# Minibinder designs against the CepT like protein from Kyanoviridae

Target, the Kyanoviridae CepT like protein: MNQFLDLLEGTFANKRQAQGHPTRYAHIRVQHRKISDNRIYGEQAYNYLLNRPYRQFVIEVVAEKGQYRLKNYEIKDPQKFVGCQNLDQITDDILTYRDGCDIIMKQTGHNAYKGGTSTCNCWVNWQGVKTYVQNEVILTEEDYQVVDRGLHAETHQKIWGSDYGAFKFKRMGL

Starting minibinder: NAYLEKIIREVEQLLREETNADARFFIKQSLGVLRHARGIFGEDFPAELLDAILAAVRRKIAEAHQ

The predicted pose of the binder on its target:
Amino acid sequence: MNQFLDLLEGTFANKRQAQGHPTRYAHIRVQHRKISDNRIYGEQAYNYLLNRPYRQFVIEVVAEKGQYRLKNYEIKDPQKFVGCQNLDQITDDILTYRDGCDIIMKQTGHNAYKGGTSTCNCWVNWQGVKTYVQNEVILTEEDYQVVDRGLHAETHQKIWGSDYGAFKFKRMGL
Amino acid sequence: NAYLEKIIREVEQLLREETNADARFFIKQSLGVLRHARGIFGEDFPAELLDAILAAVRRKIAEAHQ
Repeated sequence: MNQFLDLLEGTFANKRQAQGHPTRYAHIRVQHRKISDNRIYGEQAYNYLLNRPYRQFVIEVVAEKGQYRLKNYEIKDPQKFVGCQNLDQITDDILTYRDGCDIIMKQTGHNAYKGGTSTCNCWVNWQGVKTYVQNEVILTEEDYQVVDRGLHAETHQKIWGSDYGAFKFKRMGL
Repeated sequence: NAYLEKIIREVEQLLREETNADARFFIKQSLGVLRHARGIFGEDFPAELLDAILAAVRRKIAEAHQ
């Protein structure tokens, strides 16, 4: 558990990818901060709009036989946590579980994991269309890679998400 | 989202008009952001954030012409 949380915790960015293909890949900063023995606060922001993250969430990590389950929670009134501030004030009463959106991570090597969404029930309404999230995640000591897609509820065709493959985040040094 | 599409078209036009390399790169980065927002959020992306992105692009262009 602790080793997996250490891999997940940190600050990540896709600077090289975004600089090489600026119109294809937004320059994104991902911040993950451990807030308990099994919980991570996360925020995602565009690099030149760091004060206005477009996603904020809590991840709860549950150890299971041969895998880790990542449970995602929405945060009520998340603006006071921007920039990873006031994280000690995150309590259960402001968290809402996102049912159907669990990510399953399986070990692929030393300090290396791969996974993604475990169901077709992580619903997102996109421009009036009912879709479900399908993502793929790679996590190692140096890399955090994510593909996010939305698939049509009935046809399973891609409706939204990246046309150019995974965001390739690197752990930022000090 | 009609406003997001309008902002994308406006930023695309600013790119076509701009010749300064630093300004062009910033405009390209902003298009990357707008296209990501379109692909992820659809109609839910805040209009005020779109206004902030466009304002940042226009400031960068103005700085390049000083």

All structures and effects on binding below are computational predictions of the interface, not measurements.

Design 1. G39I, at the end of the binder's helix 2, was a predicted loss against the starting sequence, which remained the parent. The backbone of G39 had formed a hydrogen bond with that of target G161, whereas isoleucine only rested against this residue. A branched side chain may have hindered the close approach of the two backbones.

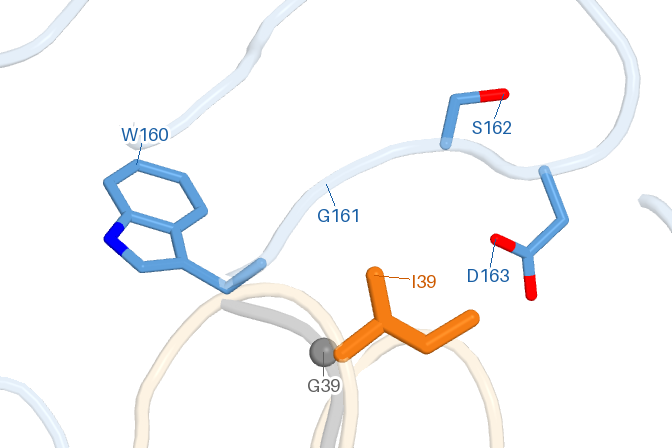
G39I near target W160, G161, S162 and D163, with the old side chain in gray, the new one in orange and target residues in blue. Dashes in these pictures mark polar contacts in a single prediction; the text counts only contacts that most of the models share.

Design 2. R38V in helix 2 and G42K in the following loop were together expected to hurt. Valine, like arginine, only grazed target W126. G42 had brushed target W126 and Q127, while lysine brought its positive charge close to target R55, and the backbone bond from G39 to target G161 disappeared. Charge repulsion was a plausible cause, although neither edit was tested alone. Both were dropped.

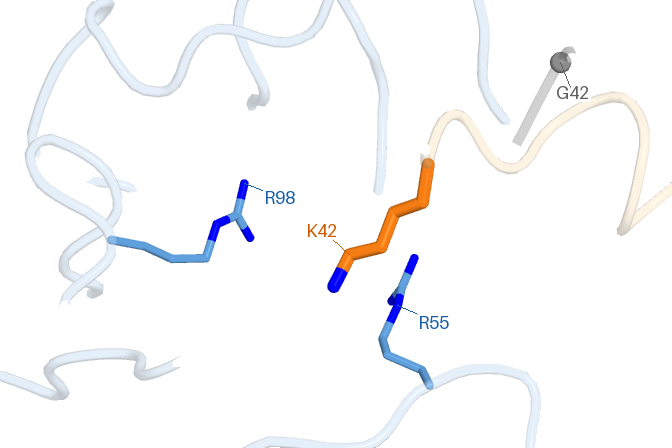
G42K near target R55 and R98, with the old binder laid onto the new pose.

Design 3. With the loop edit I40F, predicted affinity decreased sharply. Isoleucine had packed against target W160. Phenylalanine kept that contact and also reached target D148, while binder E43 lost touch with target Q127. The rigid ring may have been too bulky for this spot, and an acidic side chain is a poor partner for it. I40 was retained.

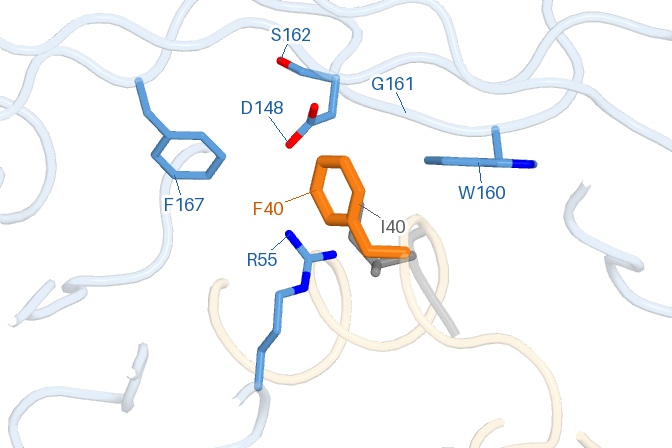
I40F among target R55, D148, W160 and F167.

Design 4. F41P, in the same loop, left predicted affinity about level. Phenylalanine had lain against target Y54, whereas proline met target V124 and W160. Binder I40 switched from target W160 to Y54, and the links from G39 to target G161 and from E43 to target Q127 were lost. The loop seemed to have traded one set of contacts for another of similar worth, and the parent stayed.

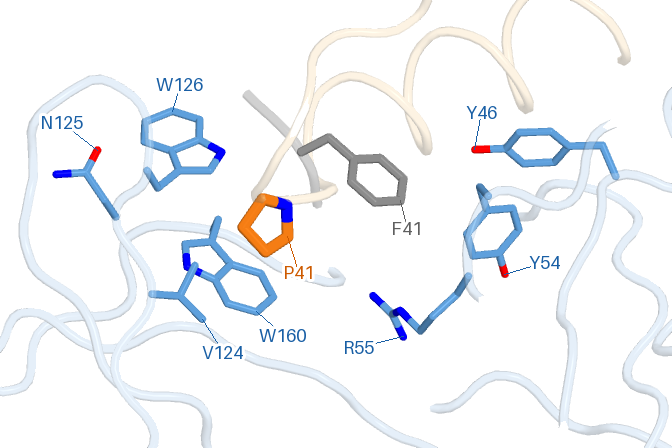
F41P with target Y54, V124, W126 and W160.

Design 5. The loop edits G42K and E43L made no appreciable difference in the calculation. G42 had skimmed target W126 and Q127, and E43 had leaned on Q127, but neither replacement held a consistent contact. Binder F41 moved from target Y54 to V124 and W160, while I40 lost its hold on that tryptophan. Unlike in design 2, the lysine showed no close approach to target R55, which may explain why it was tolerated. Neither edit was kept.

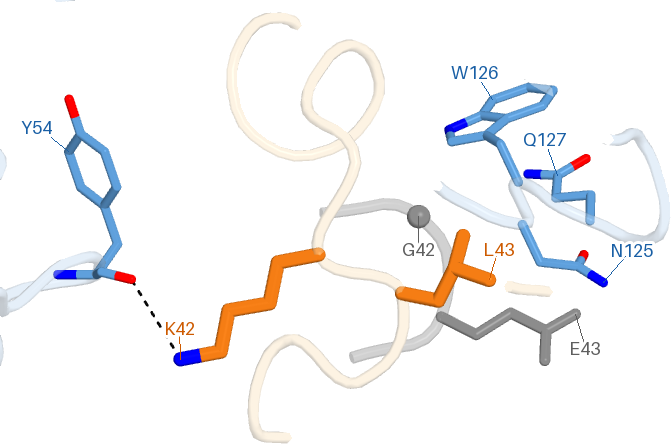
G42K and E43L near target Y54, N125, W126 and Q127, with the old binder laid onto the new pose.

Design 6. G39M and I40E, where helix 2 meets the loop, were predicted to be roughly neutral and were not adopted. Methionine replaced the backbone bond to target G161 with packing against G161 and S162. Glutamate gave up isoleucine's contact with target W160 and formed a salt bridge with target R55, but also sat near the negative charge of target D148. These gains and costs may have cancelled.

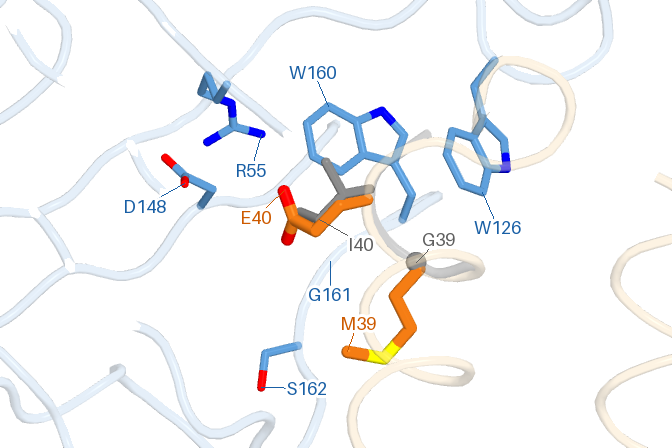
G39M and I40E beside target R55, D148, W160, G161 and S162.

Design 7. L49E, in the binder's helix 3, was a large predicted loss. The leucine had packed against target L49 and R52, and with glutamate the binder could no longer be placed reliably. Swapping a nonpolar contact for a charge may have removed support that this parent needed, but there was no trustworthy structure to confirm it. The parent kept its leucine.

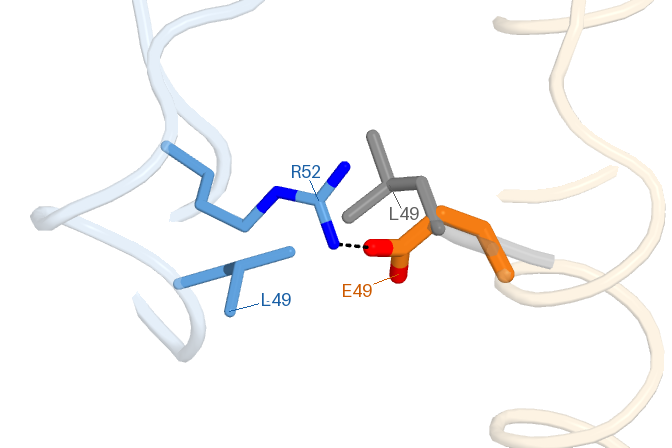
Binder edit L49E beside target L49 and R52.

Design 8. F41P and F45M, both in the loop, were favored by the calculation and gave the new parent. Position 41 left target Y54 for V124, W126 and W160, a nonpolar patch suited to the proline ring, and methionine kept phenylalanine's contact with target Y46. Binder V33 gained target Y48, and the A37 backbone formed a hydrogen bond to target Y46. I40 shifted from target W160 to Y54, while F26 lost target Y48 and E43 lost target Q127. Since F41P alone had been neutral, F45M mattered, either by itself or with the proline. Its flexible side chain may have let the loop and helix settle more closely.

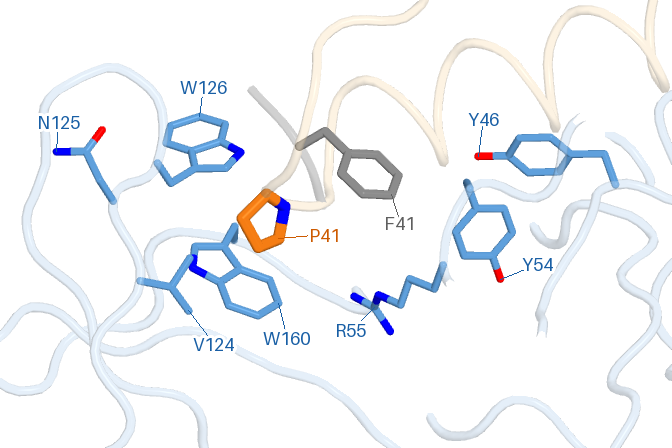
F41P with target Y46, Y54, V124, W126 and W160.

Design 9. F25I in helix 2, combined with P41G in the loop, decreased predicted affinity and was set aside. F25 had covered target Q19 and P22, but the shorter isoleucine made no lasting contact. Glycine only grazed target W126 and W160, where proline had packed against them and V124. Both edits removed nonpolar surface from the interface, so either could have been responsible.

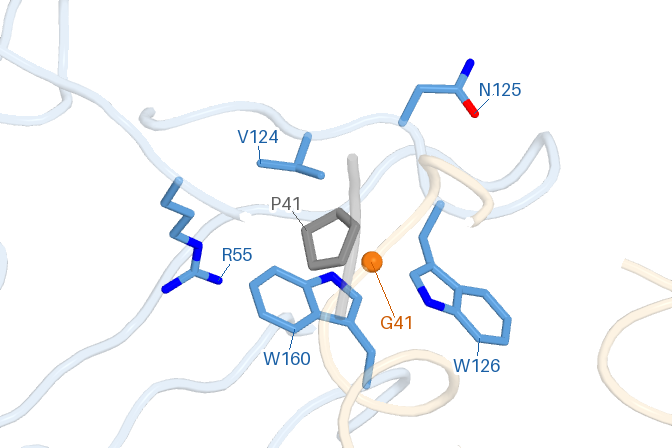
P41G near target V124, W126 and W160.

Design 10. The loop edit E43I was a predicted gain and was carried forward. Glutamate had no consistent partner in the parent, whereas isoleucine lay against target Y54. Binder I40 meanwhile returned from target Y54 to W160. The benefit probably came from giving each of these aromatic rings its own aliphatic partner.

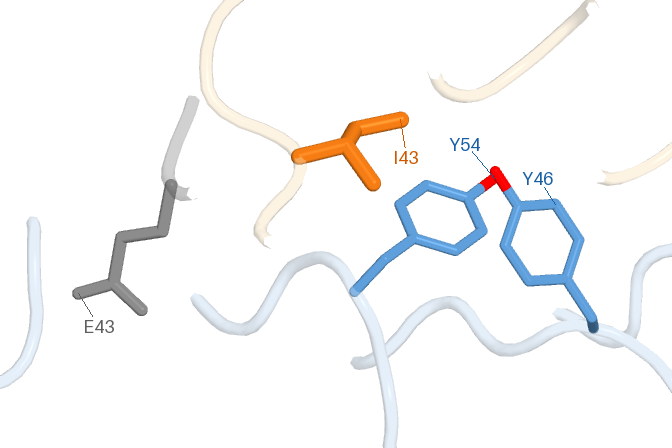
E43I beside target Y46 and Y54, with the old binder laid onto the new pose.

Design 11. V33W in helix 2 and I43W in the loop were strongly disfavored by the calculation. Valine had fitted against target Y46 and Y48, and isoleucine against target Y54. With both tryptophans, the binder's placement became too uncertain to read contacts from. One or both large rings may have overcrowded these tyrosines, and the parent was unchanged.

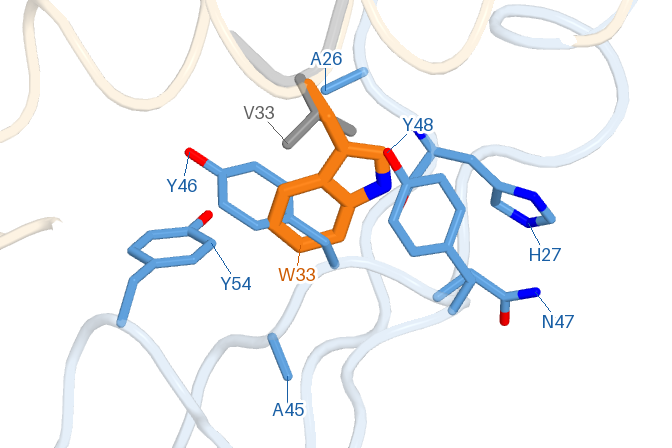
V33W near target Y46, Y48 and Y54, with the variant laid onto the earlier design's pose.

Design 12. R35Y in helix 2 and L49E in helix 3 were expected to help, and both entered the parent. Tyrosine packed against target T23, which arginine had only brushed. Glutamate kept leucine's contact with target L49, left target R52, and both touched and hydrogen-bonded to target Y48. Relative to the parent, M45 also gained packing with target Y46, and I53 with target Y48. L49E alone had been a large predicted loss in design 7, so its effect appeared to depend on the remodelled loop, on Y35, or on both. The gain could not be assigned to either edit alone.

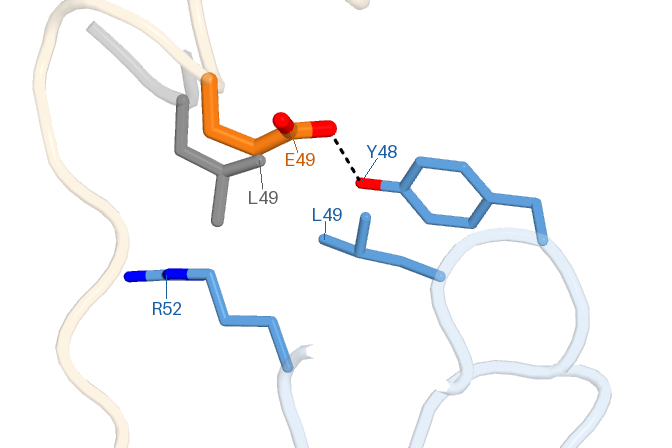
Binder edit L49E with target Y48, L49 and R52.

Design 13. Predicted affinity decreased steeply with L31P, in the middle of helix 2. Leucine had scarcely reached target T23, and proline only skimmed target P22 and T23. The losses lay elsewhere: F25 left target P22, Y35 left target T23, and E49 lost its hydrogen bond to target Y48. Proline lacks the backbone NH that a helix relies on, so it probably distorted the main binding helix. The edit was discarded.

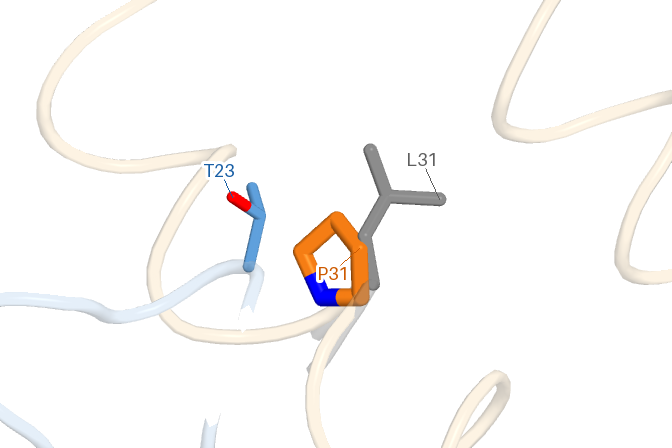
L31P next to target T23.

Design 14. E49K, a charge reversal in helix 3, was expected to hurt and was not kept. Glutamate's hydrogen bond to target Y48 and its packing with target Y48 and L49 were gone. Lysine instead lay along target R52 and bonded to its backbone, bringing two positive charges together. The A37 backbone also lost its bond to target Y46. The new contacts apparently did not make up for the repulsion and the lost bonds.

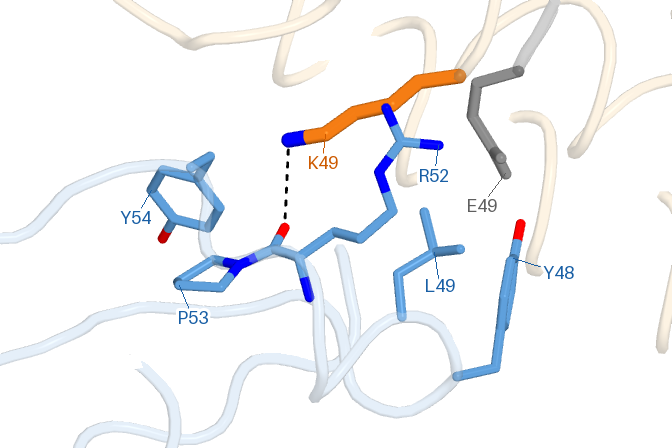
E49K near target Y48, L49 and R52.

Design 15. The calculation disfavored K28T in helix 2 paired with I43L in the loop, so the parent stood. Threonine still touched target P22 and T23, and leucine still touched target Y54, but binder I40 lost target W160. Altered branching at position 43 may have shifted the loop, or threonine may have covered less surface than lysine. The largely unchanged contacts did not settle the cause.

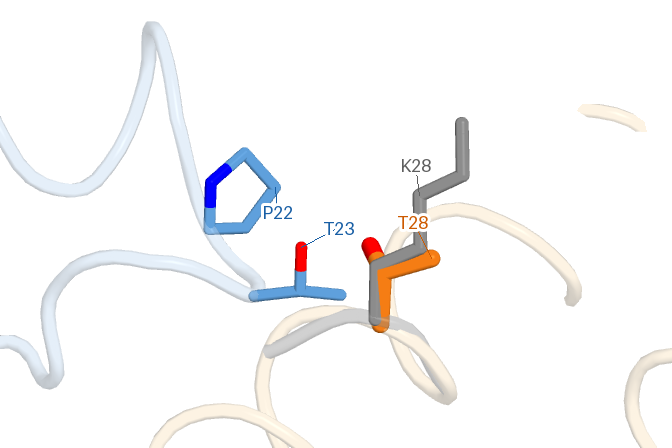
K28T beside target P22 and T23.

Design 16. H36F in helix 2 and I43S in the loop produced a large predicted loss. Phenylalanine kept histidine's packing with target A26, I28, Y46, Y54 and F167, but could not reproduce its hydrogen bond to Y46. The bond from the binder's A37 backbone to that tyrosine also vanished. Serine stayed against target Y54 and added a backbone bond to Y46. Losing the polar ring at position 36 was a likely cause, though the smaller side chain at 43 may have contributed. Both edits were rejected.

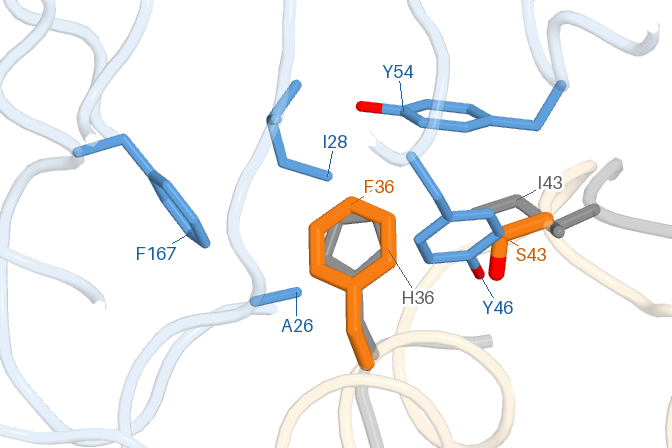
H36F and I43S among target A26, I28, Y46, Y54 and F167.

Design 17. G32H and H36V, both in helix 2, were expected to hurt severely and were not adopted. G32 had lightly touched target P22, T23 and A26, and H36 had filled the site around target Y46, but no dependable binding arrangement emerged for the variant. Histidine may not have fitted where glycine faced the target, and valine could offer neither the reach nor the hydrogen bond of H36.

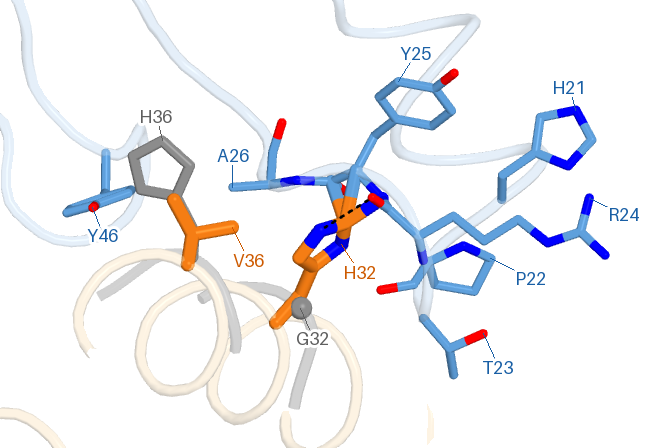
G32H and H36V near target P22, T23, A26 and Y46.

The best overall was design 12, which carried R35Y, F41P, E43I, F45M and L49E. It was a large predicted gain over the start, and its interface was modelled with confidence.

Final sequence: NAYLEKIIREVEQLLREETNADARFFIKQSLGVLYHARGIPGIDMPAEELDAILAAVRRKIAEAHQ

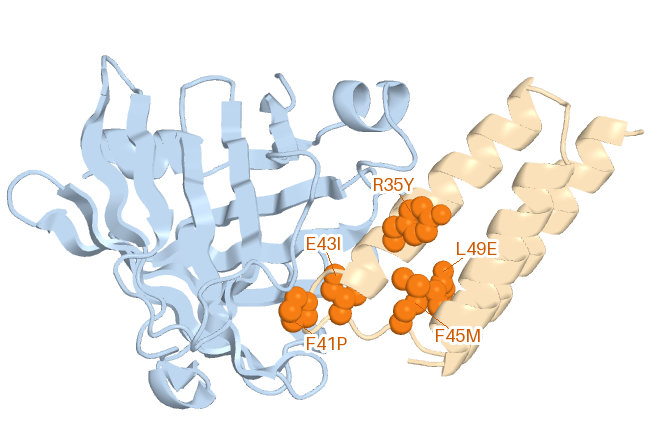
The whole final complex, with the target in pale blue, the binder in pale orange and side chains that differ from the start as orange spheres.

The predictions favored a binder built around target Y46, Y48 and Y54. At the center, binder H36 supplied a ring that could both pack and hydrogen-bond to target Y46, supported by a compact V33 and the A37 backbone. Along the same helix, aromatic F25 and Y35 and the long side chain of K28 covered target Q19, P22 and T23.

In the loop, the calculation favored moderately sized nonpolar residues: I40 against target W160, P41 against target V124, W126 and W160, I43 against target Y54, and M45 against target Y46. Binder P46 also rested on target R52. In helix 3, I53 and a hydrogen-bonding E49 engaged target Y48, although that glutamate was favored only alongside Y35 and the remodelled loop.

The predictions argued against proline within helix 2, isoleucine at 39, a bulky ring at 40, and lysine close to target R52 or R55. Paired edits also cautioned, less specifically, against large rings at 32, 33 or 43, smaller side chains at 25, 28 or 41, and nonpolar replacements for H36.